# Substitutions in a nanobody against a Flavobacteriales protein

The surface this nanobody covers consists mainly of two helices and a long loop near the target's C-terminus, where hydrophobic side chains lie among polar and acidic ones. The target is a pyrroline-5-carboxylate reductase catalytic N-terminal domain-containing protein from Flavobacteriales.

Target sequence: MKIAIIGCGWVGKKLAEYLTGKGHHVIATTTSPDKIQELKTVAAEVHLLDFSKDSETEFLNDMDAAIFSMPISQSSWFKGFEEMQNSFPKTILFSSTGIYPHENRIFTEKDTTDLRPDIAAAEKTVREKYPQTNILRFGGLMGGERSLHNFFRNKEISNPEKRVNYIHYEDILAIVELLLNSDKSSEIYNIVAPEHPTMGEILNGEDGKSGDSYDSGQRIISSELLIREFNYTFLHPDPKFFNP

Starting nanobody: EVQLVESGGGLVQPGGSLRLSCAASGFTSTISVMSWVRQAPGKGLEWIGRITFFGSTAYNPSLKSLVTISRDNSKNTLYLQMNSLRAEDTATYYCARMQPGSGAFSLTVSGLGYWGQGTTVTVSS

Modelled complex:
């Protein structure tokens, strides 16, 4: 396949490397000239593209798929994106479970009230132009050089009993490949590891407060739709073990 | 038909090293978690570790210093390298694969739906 990764950041680079290694022709874009040489090691073509400026997009013609990973909480790219003339048979948007309100309950893709306006606007902008787009709402991105131990080094944990909604990047790679090979379109999927340990369990090895279905007093993002529709088995189901 | 076949077992001296192999066949091109498990004589199953299709490993903390798991996806082959072997490492060693759709923990023997026949390692002077 010829696949465009638009706004190729941290996870986008890992995805480009994987898809290129599988024999796909990957085109990556970045807003940063200093990232071009790095991205050329994992993609067949790399282009500078900033939708907030005048941008030529003819190099995106005749793609089989496009993966949109523009900053989901920013609106600066909306106008340039809306003016794009390219057509894509398959489109995927990288979005965020940050769209859901800060309430202590279980959220699913059926929850449509009180959504965070900036993320909801970005999803709407992409979907109005490309109605076929599958939207992937990621939990906190982890794995590889991204670890909670490194982030919280020399910091106090403010709420060690808070349960997490994280996703390992390897599962993102697997799920994107599933969608690229699927006839699913116009869907929304929460992409979150099915286990939700507390921050204390992850960082301090605490026990005795883990995994209770009666812990409805926590903000939990459900990935059951993905699991059911694809019979998906997570490579990294438990954030406690993301950094073994 | 899906098959997992272990090899490379045998007699080794204490302090020695051994590399076990597991040949997988009959799988479609499915991204998976593969595990090594052992059973010492008269004892229960002990999970050793696992590796994802992308190469991420996790190990039983009590065995981490002794073992390394790798895989070669082009050959559908899983490897277990064991070093500084002790008499208590005498066991039958199995490779296993996570059952599709199980949702089970990949860090235990639960949810492992496909098993090889095992290869025996004896550590004895």

All structures and binding outcomes here are computed, not measured. Numbering is sequential along each chain, without an antibody scheme.

Initially, the binder's CDR1 loop rests on target A174 and L235, CDR2 spans the helices and the long loop, and CDR3 meets target T233 and F241. Each step substitutes binder residues in the baseline, the best design so far.

## Step 1: I to L at position 31, T to S at position 52

I31 rests against target A174 and L235. T52 hydrogen-bonds to target E170 and contacts L235 and H236. The predicted effect of the pair is strongly detrimental, so the baseline stays. No reliable binding pose emerges. Both substitutions remove beta-branching, which may matter for fit, but their effects cannot be separated.

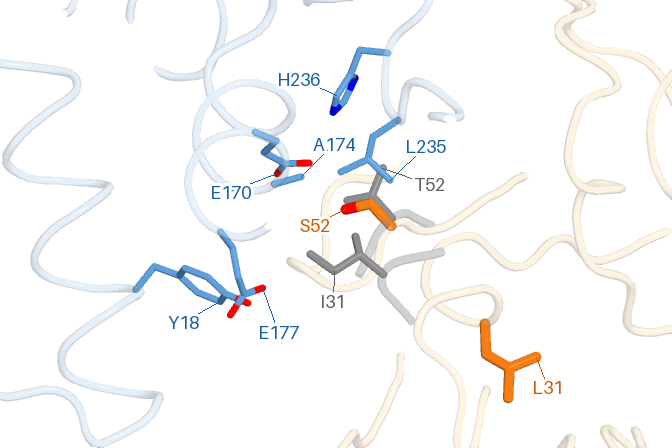
I31L and T52S overlaid on the earlier pose near target E170 and L235, with old side chains gray, new ones orange and target residues blue. In every panel, a dashed line is a polar contact in that particular model; only those that persist from model to model count as bonds in the text.

## Step 2: S to I at position 29, F to T at position 105, S to Y at position 106

S29 has no consistent contact, F105 grazes target D238, and S106 grazes target L235 and P237. With these substitutions, the modelled interaction is severely undermined, and none is kept. The binder cannot be placed confidently; one possibility is that tyrosine crowds the target loop.

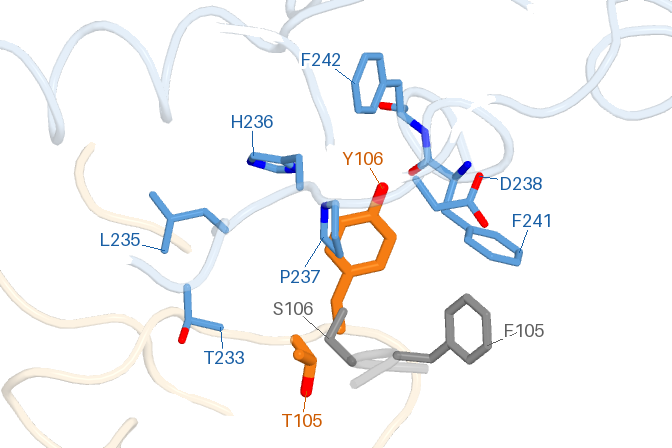
S106Y and F105T with target L235, P237 and D238.

## Step 3: A to L at position 58

A58 in CDR2 sits against target P244. The predicted verdict on leucine is greatly improved binding, and this becomes the baseline. L58 reaches target F241 as well as P244, probably burying more hydrophobic surface. In the binder's CDR3, S106 also gains contact with target F241, and S102 gains a backbone hydrogen bond to target T233.

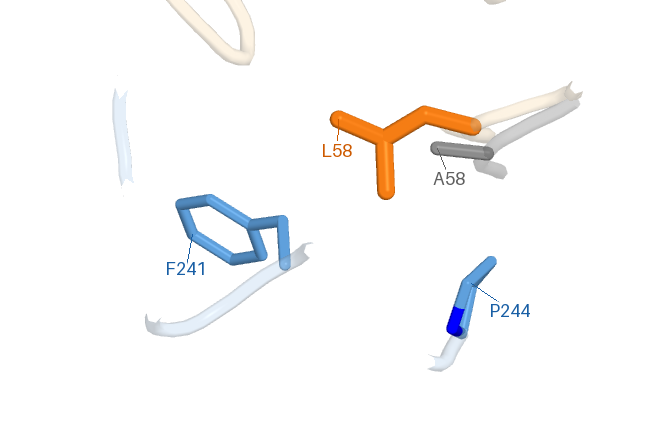
A58L with target F241 and P244.

## Step 4: S to D at position 56

S56 hydrogen-bonds to target E170. The computed effect of aspartate is highly unfavorable, so serine stays. D56 contacts target H236 but puts a negative charge beside E170, making repulsion the likely cause. Binder S102 also loses its bond to target T233.

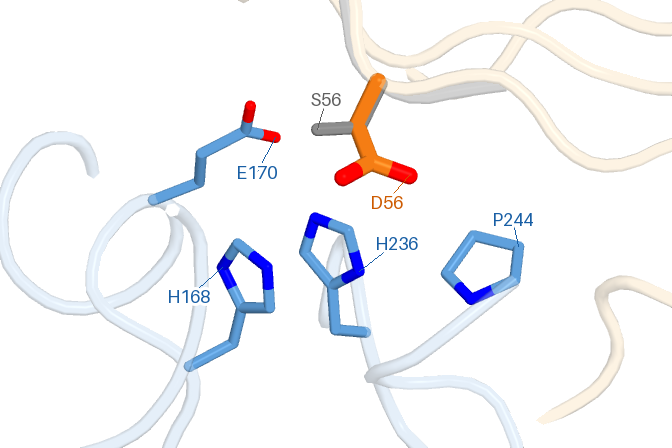
S56D with target E170 and H236.

## Step 5: T to Y at position 52

T52 bonds to target E170 while nestling against L235 and H236. Due to tyrosine, the predicted interaction is badly weakened, and the baseline stands. No dependable pose results, suggesting that the ring is too large for threonine's site.

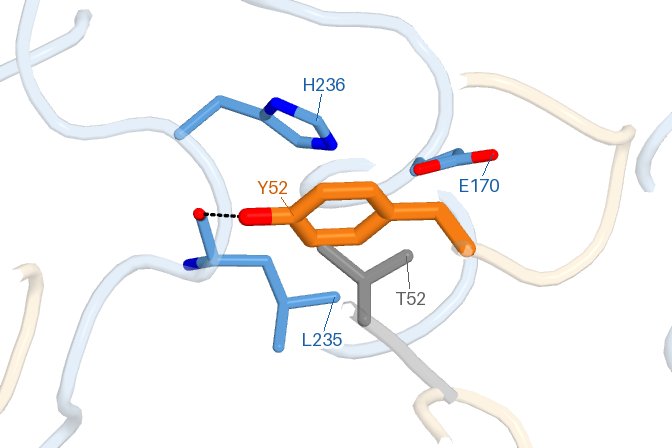
T52Y with target E170, L235 and H236.

## Step 6: S to G at positions 32 and 102, L to F at position 107

S32 brushes target L235, the S102 backbone bonds to target T233, and L107 lies against target F241. The computed verdict is worsened binding, and the set is dropped. F107 still meets target F241, but G102 lacks the hydrogen bond. Binder T52 and S106 also lose their packing against target L235 and F241, respectively. The glycines may loosen the loops.

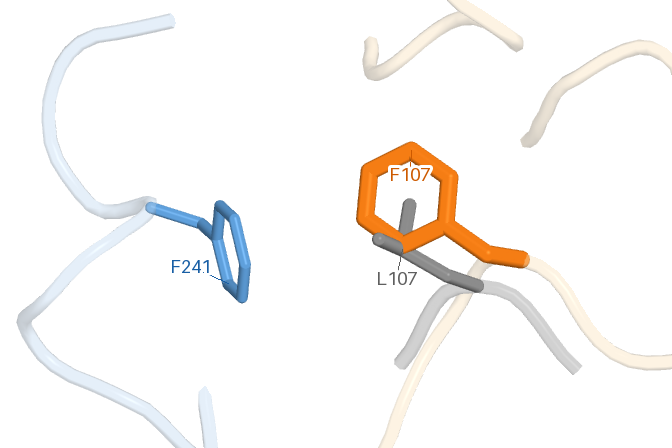
L107F with target F241.

## Step 7: G to T at position 103, F to T at position 105

G103 and F105 only skim target T233 and P237, respectively. The predicted effect of the threonines is favorable, and both enter the baseline. T103 settles against target I227, while T105 lightly touches target P237 and D238. The added packing may help, although neither substitution is tested alone.

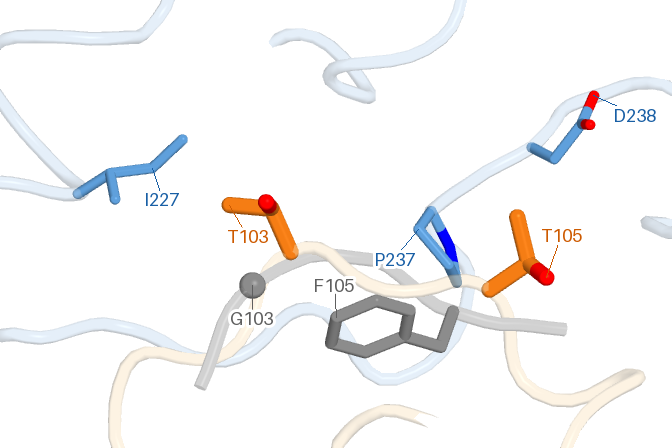
G103T and F105T with target I227, P237 and D238.

## Step 8: R to V at position 50, T to H at position 52, S to Y at position 56

R50 grazes target L235 and H236, while T52 and S56 both bond to target E170. After these changes, the modelled interaction is severely undermined, so the baseline holds. There is no reliable pose to inspect, but replacing both small hydroxyl residues with rings plausibly disrupts those bonds.

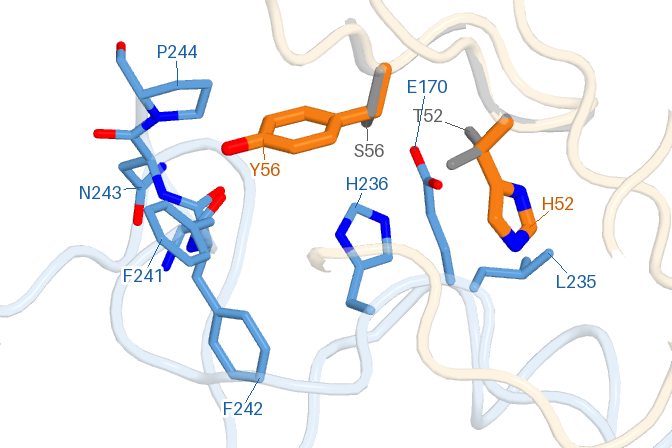
T52H and S56Y overlaid on the earlier pose near target E170, H236 and F241.

## Step 9: R to M at position 50

Here R50, with its light touch on target L235 and H236, changes alone. The predicted verdict is much worse binding, and arginine stays. M50 still brushes target L235, and the contacts do not explain so large a loss. Arginine's charge or hydrogen-bonding capacity may matter.

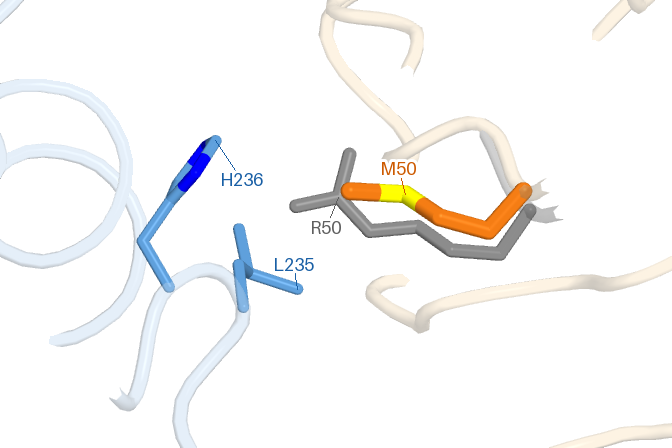
R50M with target L235 and H236.

## Step 10: S to G at positions 32 and 102

S32 skims target L235, and S102 bonds through its backbone to target T233. The computed effect of the glycines is detrimental, and both are set aside. The hydrogen bond again disappears, perhaps through added flexibility. This suggests that the loss in step 6 did not require F107.

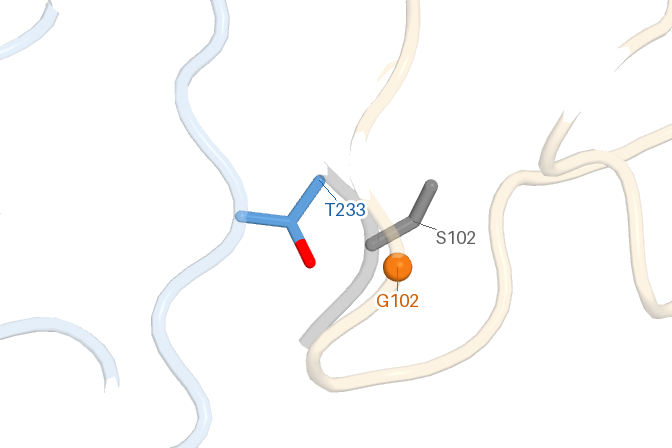
S102G with target T233.

## Step 11: R to K at position 50, S to D at position 102, L to V at position 107

R50 brushes target L235 and H236, S102 bonds to target T233, and L107 meets target F241. With this trio, the predicted interaction is weakened, leaving the baseline unchanged. K50 grazes target L235 and P237, while D102 and V107 preserve the old contacts, so no single cause is evident.

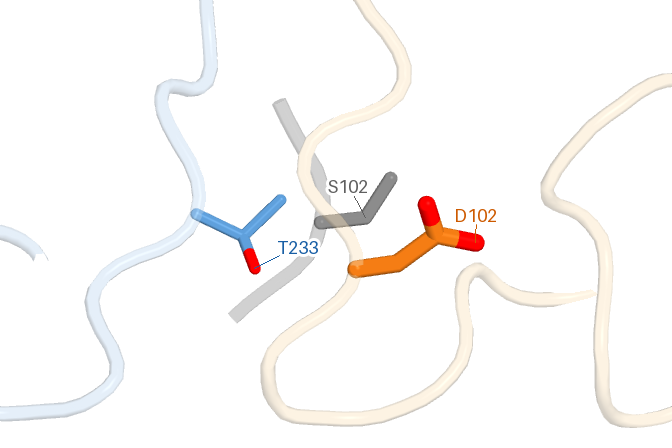
S102D with target T233.

## Step 12: I to T at position 31, F to L at position 53, A to S at position 104

I31 contacts target A174 and L235, F53 leans on target Y18, and A104 skims target P237. The modelled verdict is poorer binding, and none carries forward. T31 now meets target Y232, S104 still skims target P237, and L53 scarcely reaches target Y18. Lost aromatic packing may outweigh two gains: binder T30 contacts target E177, and binder R50 bonds to the backbone of target L235.

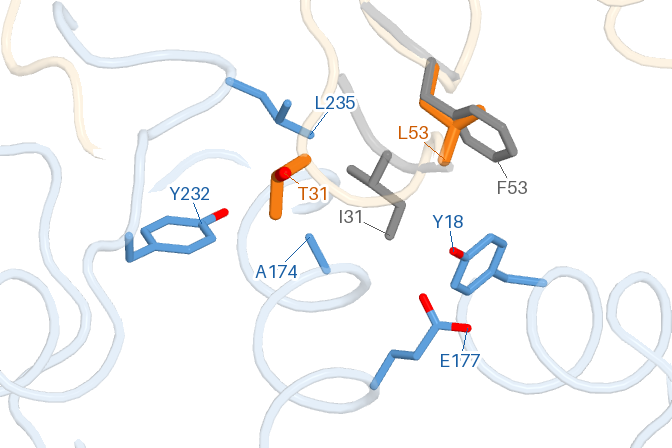
I31T and F53L with target Y18, A174, Y232 and L235.

## Step 13: L to A at position 58, L to G at position 107

Both leucines press against target F241, and L58 also covers target P244. The predicted effect of shortening them is strongly detrimental, so both stay. A58 only grazes target P244, and G107 makes no lasting contact, probably leaving this hydrophobic patch exposed.

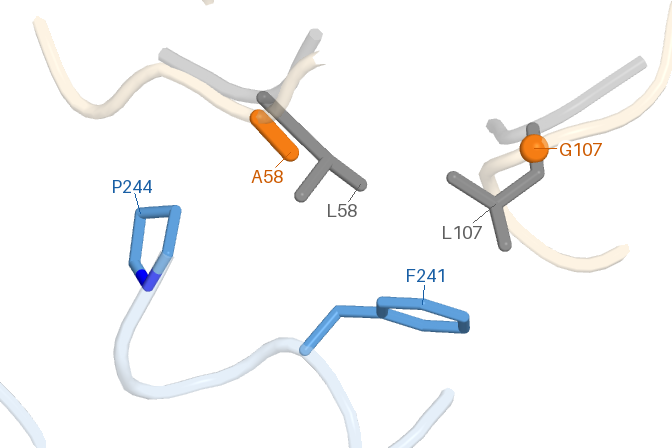
L58A and L107G with target F241 and P244.

## Step 14: G to I at position 101, S to Q at position 102

Both residues make backbone hydrogen bonds to target T233, and G101 also bonds to the backbone of target N231. Due to these substitutions, the computed interaction is undermined, and the baseline remains. All these bonds vanish: I101 merely brushes target T233, and Q102 skims target P194, I227 and Y232. Larger side chains may prevent the backbone's close approach.

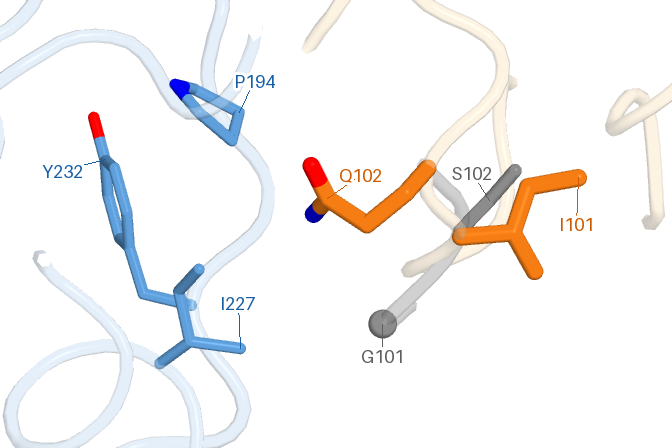
G101I and S102Q near target P194, I227 and Y232, with the old binder overlaid on the new pose.

## Step 15: T to R at position 52

T52 lies against target L235 and H236 and bonds to the acidic E170. The predicted verdict on arginine is far worse binding, so threonine stays. The binder adopts a different pose, where R52 forms salt bridges with target D54 and E56, bonds to the backbone of target S55 and contacts target E83. Like tyrosine, arginine probably cannot fit the original site, despite its complementary charge.

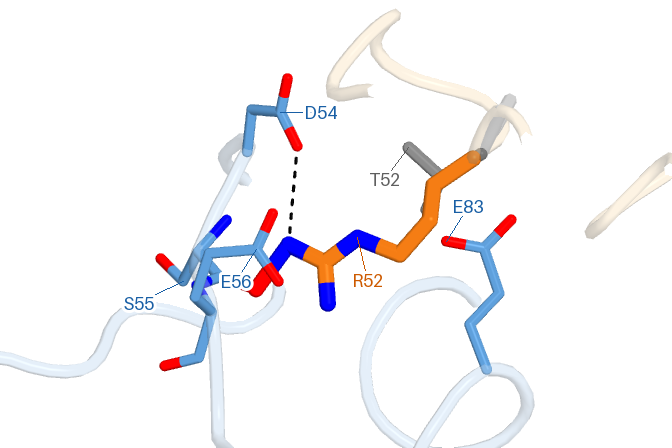
T52R near target D54, S55, E56 and E83, with the old binder overlaid on the new pose.

## Step 16: I to T at position 31, F to W at position 54, M to P at position 98

I31 contacts target A174 and L235, F54 sits among target Y18, E170, L173 and L235, and M98 meets target T233. The predicted effect is favorable, and all three substitutions join the baseline.

W54 keeps phenylalanine's contacts and adds target A174, while T31 and P98 touch the target only lightly. Binder T30 gains a hydrogen bond to target K22, and binder R50 bonds to target H236 and the L235 backbone. Meanwhile, binder T52 loses its packing against target L235, and binder G101 its bond to target T233. The larger ring may fill space that isoleucine vacates, but no substitution can take sole credit.

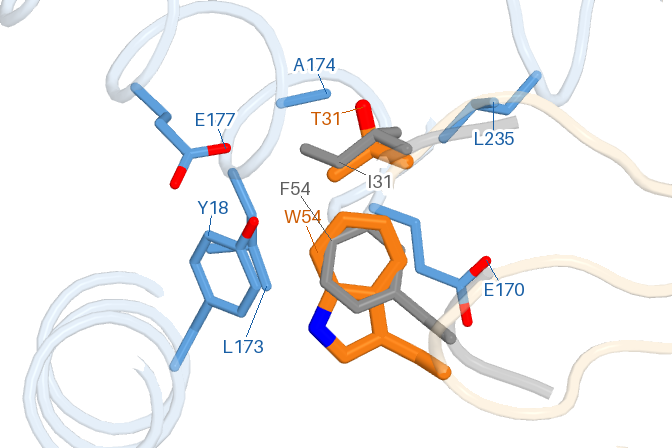
F54W and I31T with target Y18, E170, L173, A174 and L235.

## The resulting design and what the target wants

The best design comes from step 16 and is predicted to bind far better than the start. It carries T31, W54, L58, P98, T103 and T105.

Final sequence: EVQLVESGGGLVQPGGSLRLSCAASGFTSTTSVMSWVRQAPGKGLEWIGRITFWGSTLYNPSLKSLVTISRDNSKNTLYLQMNSLRAEDTATYYCARPQPGSTATSLTVSGLGYWGQGTTVTVSS

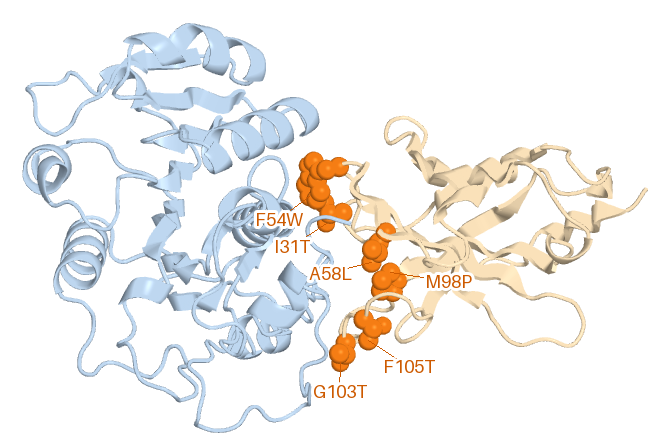
The final complex, with the target pale blue, the binder pale orange and side chains that differ from the start as orange spheres.

The predictions favor an interface centered on the binder's CDR2. Aromatic residues at positions 53 and 54 cover target Y18 and its neighbors, small hydroxyl residues at 52 and 56 bond to target E170, and arginine at 50 engages target L235 and H236. Leucine at 58, the clearest individual gain, covers target F241 together with leucine at 107. In CDR3, the models favor glycine at 101 and serine at 102 for backbone bonds to target N231 and T233, along with the threonine pair at 103 and 105.

The predictions disfavor bulk at binder position 52, negative charge at 56, methionine in place of arginine at 50, shortened side chains over target F241, and changes that break CDR3's backbone hydrogen bonds.